Client: The target is a MazG nucleotide pyrophosphohydrolase domain-containing protein from Gammaproteobacteria, possibly just one domain of it.

Target sequence: MSTPKPIQWYNLLPHPEHLAKMATEDVDAAARTAECKADTICFGIAAIGNLLANTADAGELSDSTARDLGWLLESLGQLTANLTDVQRATKSEMRSRKEKALQADTSEG

The starting design, an 88-residue minibinder: DDDDEEWRKRRLRPIKFAIEQLEITIEKLEKWLEKAEEAAEEKKKKGDDEEGDRLKRIARQLRRLIDIMEDMYEMFKELYEAWKDFDD

In silico complex, binder last:
Amino acid sequence: MSTPKPIQWYNLLPHPEHLAKMATEDVDAAARTAECKADTICFGIAAIGNLLANTADAGELSDSTARDLGWLLESLGQLTANLTDVQRATKSEMRSRKEKALQADTSEG
Amino acid sequence: DDDDEEWRKRRLRPIKFAIEQLEITIEKLEKWLEKAEEAAEEKKKKGDDEEGDRLKRIARQLRRLIDIMEDMYEMFKELYEAWKDFDD
Repeated sequence: MSTPKPIQWYNLLPHPEHLAKMATEDVDAAARTAECKADTICFGIAAIGNLLANTADAGELSDSTARDLGWLLESLGQLTANLTDVQRATKSEMRSRKEKALQADTSEG
Repeated sequence: DDDDEEWRKRRLRPIKFAIEQLEITIEKLEKWLEKAEEAAEEKKKKGDDEEGDRLKRIARQLRRLIDIMEDMYEMFKELYEAWKDFDD
């Protein structure tokens, strides 16, 4: 039994050629991890938006805090987009591998 | 390999930036939370229960956001450390 590695995180920012070299179970795990972590980030984005909406009229949000929340929102949005690309790429790779396996089976038949 | 190290560095920098932004923002939100809690207590002492209750609601929202941000902070730290130490 091979030693598991912390595969999911470094594969969330893949170069396409790296994805093709990964074991099938690692590709599938990366897809599930990308979805889970994107959900976590989206909860954070929603909470920031909720705070901003509830404090907009009161003048209690300082310019400095608003700026930092803005930079954080930009970073979270970019990371979420990357995770969505990972989901798309891993599912496409799994489909390609399944099709190649079917071709190999039929050639024996 | 050199290509793997360059690829890793390019991907780690945005994650490190997010960690740093979370640290800065959490600290500012904690200070805002402390001020909101103090202001809520002061308004209640003066009999302004409506404003005191409003400030308590803001404080609860700040606590919820800080908790979520701490969860994201730990998630990104886990990712950064896993990638930083991958070759070791």

What is the site like?

Consultant: It is mostly helical, with a hydrophobic stretch including target I48, L51, L72 and L79, acidic E60 and D68, and a loop at L13 to H15. The binder meets it with two helices. All structures and binding changes here come from a model's predictions, and none is measured.

Client: What does T to N at position 25, in the first helix, do?

Consultant: Predicted binding is much weaker. Binder T25 rests against target L69, while the asparagine candidate has no reliable placement. A polar amide probably suits this leucine surface poorly.

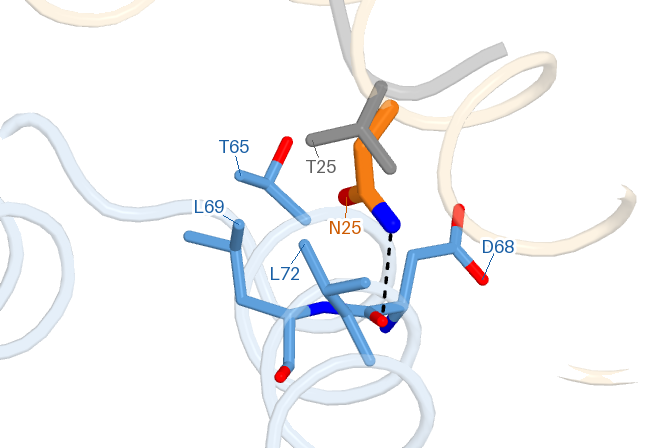
T to N at position 25 near target D68, L69 and L72, with the old side chain gray, the new one orange and the target's residues blue. Each close-up shows one of several predicted models, with close polar atoms joined by dashes; the discussion ignores those that don't recur across predictions.

Client: And Q to V at position 21, a turn earlier?

Consultant: That is computed to be highly unfavorable. Binder Q21 lies along target W71 and L72; with valine, the binding arrangement is uncertain. A short, branched side chain may lack the reach.

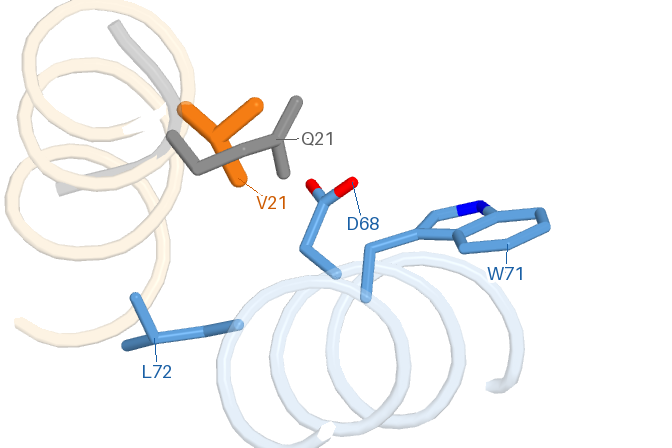
Q to V at position 21, overlaid on the earlier design's pose, with target W71 and L72.

Client: R to Y at position 54, in the second helix?

Consultant: The swap is predicted to be deleterious. Binder R54 forms a salt bridge with target E60, which uncharged tyrosine cannot replace, and the model is unsure how this candidate sits.

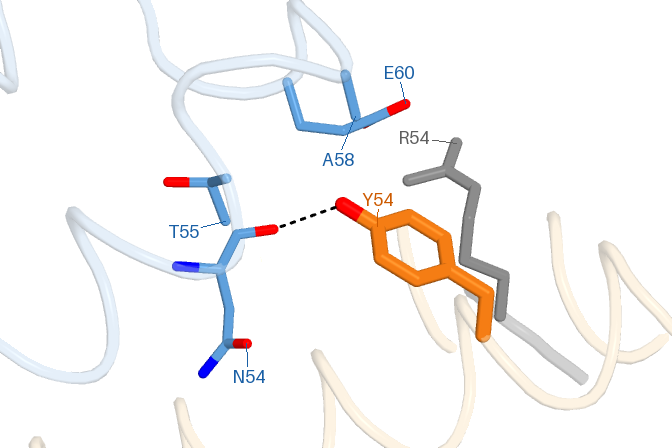
R to Y at position 54 beside target T55 and E60.

Client: L to V at position 65, further along that helix?

Consultant: Predicted binding is stronger, so this becomes the parent sequence. Valine keeps leucine's contacts with target A47 and L51 but gives up I48. Binder L29 now meets target L51, and binder Q61 hydrogen-bonds to target N50, though binder I58 and M69 lose contacts. Less bulk may let the helices settle differently.

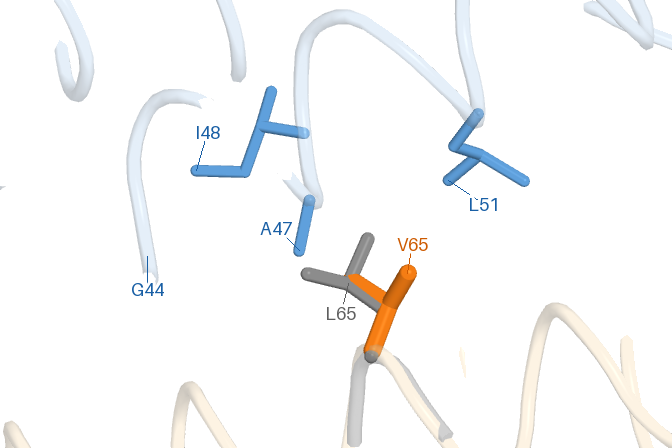
L to V at position 65 with target A47, I48 and L51.

Client: How about A to P at position 18?

Consultant: Binding is expected to weaken. Binder A18 only grazes target L72, S75 and L79, while proline sits against S75. The contacts explain little, but proline lacks a backbone amide hydrogen and may strain the first helix.

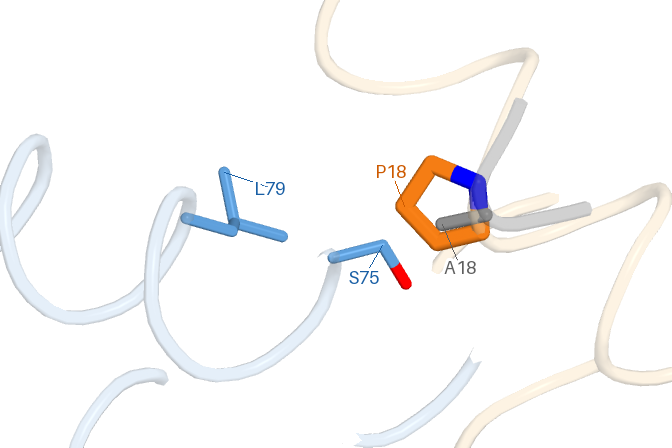
A to P at position 18 near target S75 and L79.

Client: A to G at position 82, late in the second helix?

Consultant: It is predicted to be neutral, and the parent sequence stays. Alanine's contact with target Y10 disappears, so it apparently contributes little.

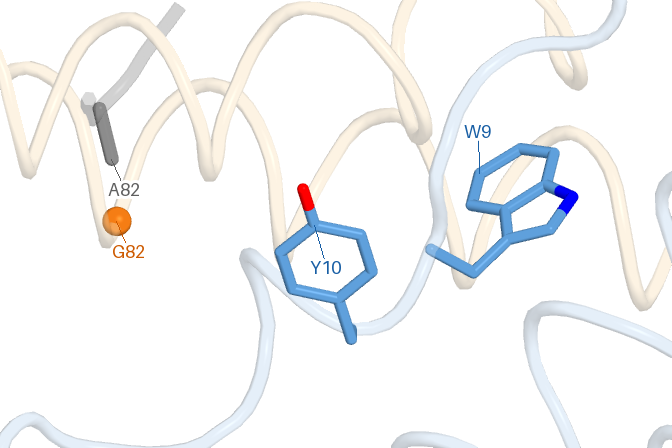
A to G at position 82 near target W9 and Y10.

Client: W to Q at position 32?

Consultant: Modelled binding is far weaker. In the first helix, binder W32 covers target T55, E60 and L61, whereas the glutamine candidate finds no dependable position. The broad ring seems to anchor this end.

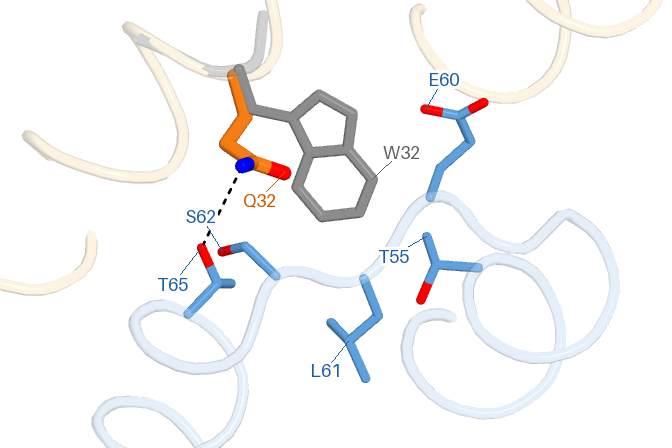
W to Q at position 32 with target T55, E60 and L61.

Client: I to A at position 68?

Consultant: This is computed to be unfavorable. Isoleucine reaches from the second helix to target F43; alanine just brushes G44 and A47. Binder V65 and M69 regain target I48, apparently without making up for the lost hydrophobic contact.

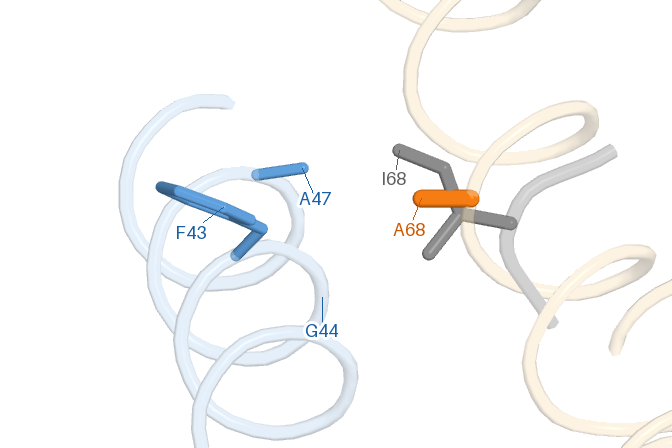
I to A at position 68 with target F43, G44 and A47.

Client: R to W at position 11, early in the first helix?

Consultant: The swap is predicted to be beneficial and is carried forward. Arginine touches target L13, while tryptophan lies against N82, L83 and V86, plausibly burying more nonpolar surface. Binder R10 also gains a backbone hydrogen bond with target N82 and a salt bridge with D85.

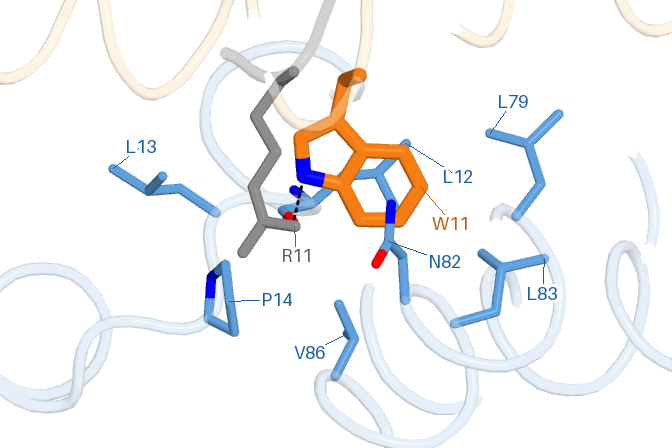
R to W at position 11 among target L13, N82, L83 and V86.

Client: What about P to L at position 14, Q to R at position 21 and I to L at position 58 together?

Consultant: Predicted binding is stronger, giving a new parent sequence. Binder L14 adds target Q78 to proline's contact with L79, and may regularize the helix. Binder R21 still lies along target W71 and L72, while binder L58 loosens its contact with target E60. Binder D4 gains a hydrogen bond to target H18, though binder R10 loses its recent gains. No single swap can be credited.

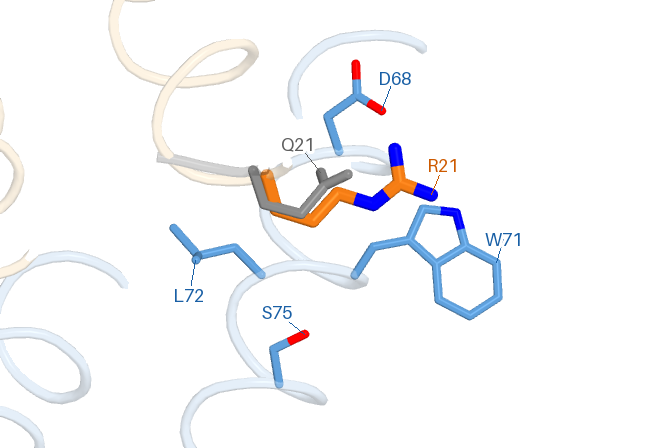
Q to R at position 21 with target D68, W71, L72 and S75.

Client: T to A at position 25?

Consultant: Predicted binding is about the same, so threonine stays. It touches target D68, L69 and L72, whereas alanine only skims the leucines. Binder R21 gains polar links to target W71, E74 and S75, perhaps compensating. Asparagine's earlier result may therefore reflect its amide more than the loss of threonine.

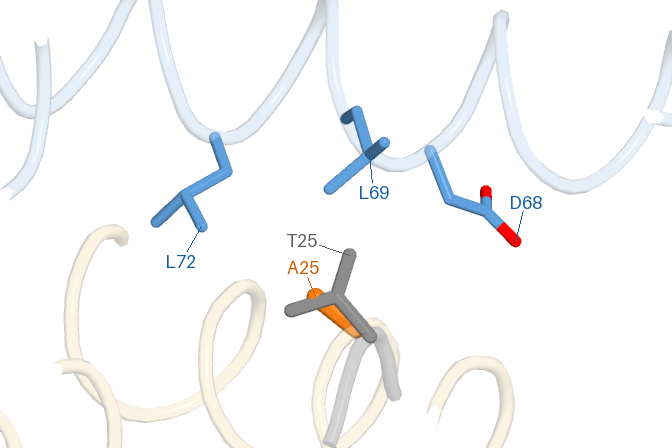
T to A at position 25 with target D68, L69 and L72.

Client: D to L at position 4, near the binder's N-terminus?

Consultant: It is computed to be neutral and is not kept. Aspartate's hydrogen bond to target H18 gives way to leucine's contacts with W9, H15 and H18, seemingly an even trade.

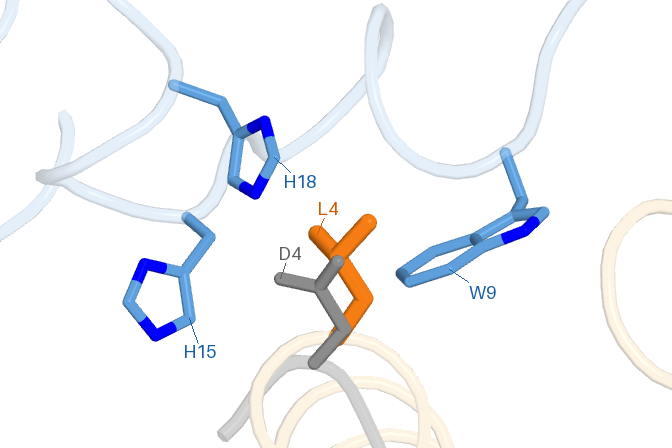
D to L at position 4 with target W9, H15 and H18.

Client: E to R at position 6, A to K at position 39 and L to Y at position 55?

Consultant: Together they leave predicted binding essentially unchanged, and the parent sequence stands. Binder positions 6 and 39 make no lasting target contact before or after. Binder Y55, unlike leucine, touches and hydrogen-bonds to target E60, without net benefit.

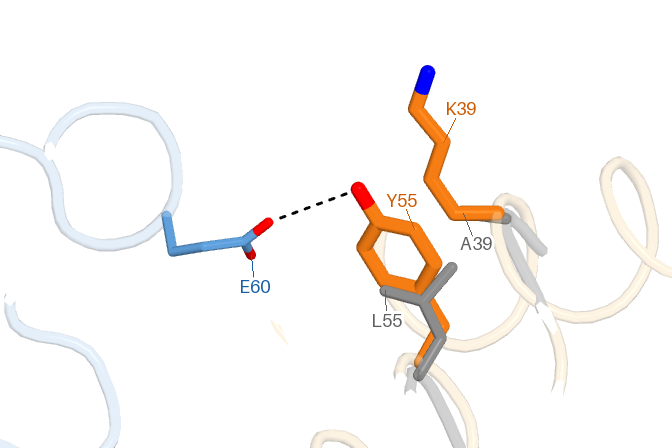
L to Y at position 55 and A to K at position 39, with target E60.

Client: F to L at position 76, in the second helix?

Consultant: This is predicted to be neutral, so phenylalanine remains. Its ring meets target I41, L76 and L79; leucine retains only L79. Gains elsewhere, such as binder Q61 against target N54, may offset that.

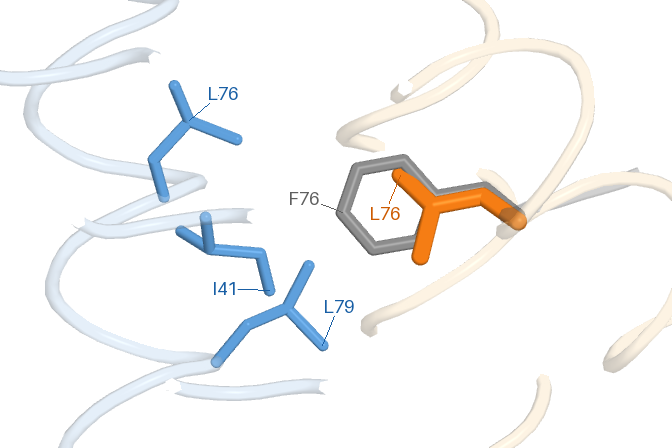
F to L at position 76 with target I41, L76 and L79.

Client: W to F at position 7, A to L at position 18 and W to Y at position 83?

Consultant: The combination is computed to be strongly unfavorable. Binder F7 lacks tryptophan's hydrogen bond to the target L13 backbone and its contacts with P14, P16 and V86. Binder L18 presses against target S75, L76 and L79, where alanine leaves room. Binder Y83 loses target L13 but hydrogen-bonds to the W9 backbone. A weakened hold on the loop or crowding could be responsible; the effects cannot be separated.

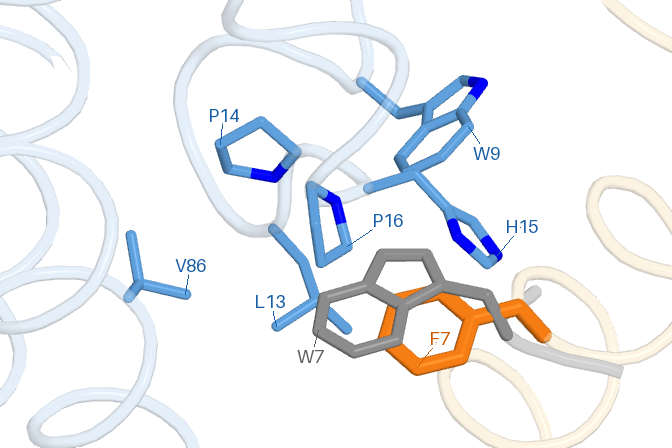
W to F at position 7 with target L13, P14, H15 and P16.

Client: L to E at position 29, in the first helix?

Consultant: Predicted binding weakens sharply. Leucine spans target L51 and L69, while glutamate keeps only L51, and binder W7 loses its hydrogen bond to the loop. Burying a charge between leucines is probably costly.

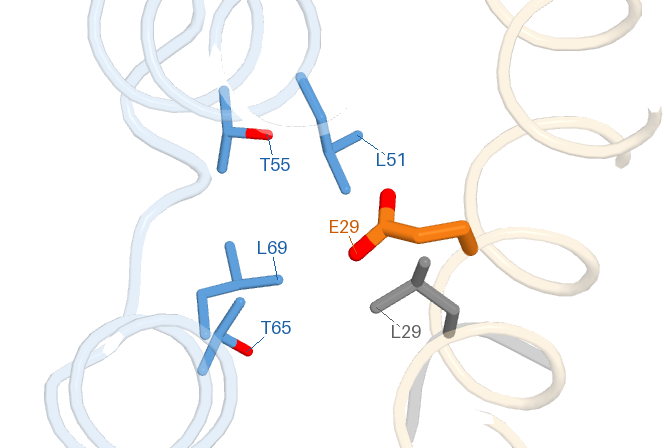
L to E at position 29 with target L51 and L69.

Client: D to E at position 3, A to K at position 39 and W to L at position 83?

Consultant: Computed binding hardly changes, and these swaps are not adopted. Binder position 3 stays acidic beside target E17, and 39 stays off the interface. Binder L83 keeps target W9 but loses L13, which binder L79 picks up.

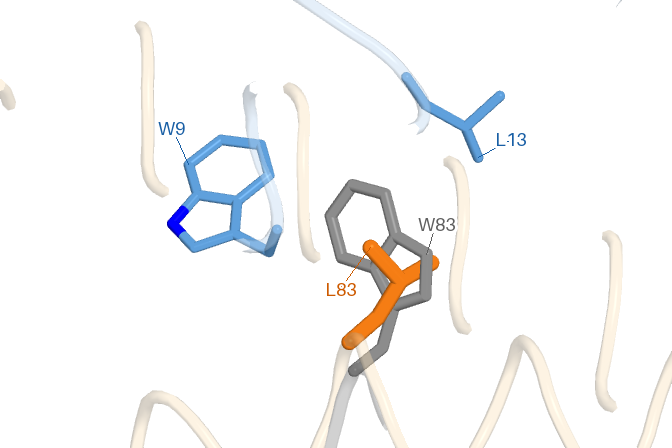
W to L at position 83 with target W9 and L13.

Client: Which design is best overall?

Consultant: The one with L to V at position 65, R to W at position 11, P to L at position 14, Q to R at position 21 and I to L at position 58. Its modelled interface is confident, and predicted binding is far stronger than at the start.

Its sequence: DDDDEEWRKRWLRLIKFAIERLEITIEKLEKWLEKAEEAAEEKKKKGDDEEGDRLKRLARQLRRVIDIMEDMYEMFKELYEAWKDFDD

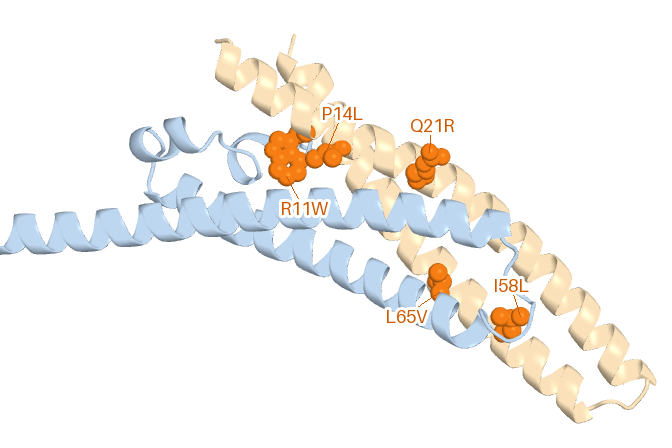
The final complex, target pale blue and binder pale orange, with side chains that differ from the start as orange spheres.

Client: So what does this target want from a binder?

Consultant: The predictions favor tryptophans at binder positions 11 and 32, against target L83 and the T55 to L61 region respectively. Between them, they favor hydrophobic side chains: binder L29 between target L51 and L69, compact V65 by target A47, and I68 reaching target F43. Binder position 21 seems to need length along target W71, position 25 a small residue, and position 54 a positive charge for target E60. Binder W7 on the loop and L14 on target L79 look useful, though neither is changed alone. Binder positions 4, 76 and 82 tolerate the swaps tried. The predictions disfavor proline at 18, asparagine at 25, a charge at 29, and shortening the side chain at 21, 32 or 68.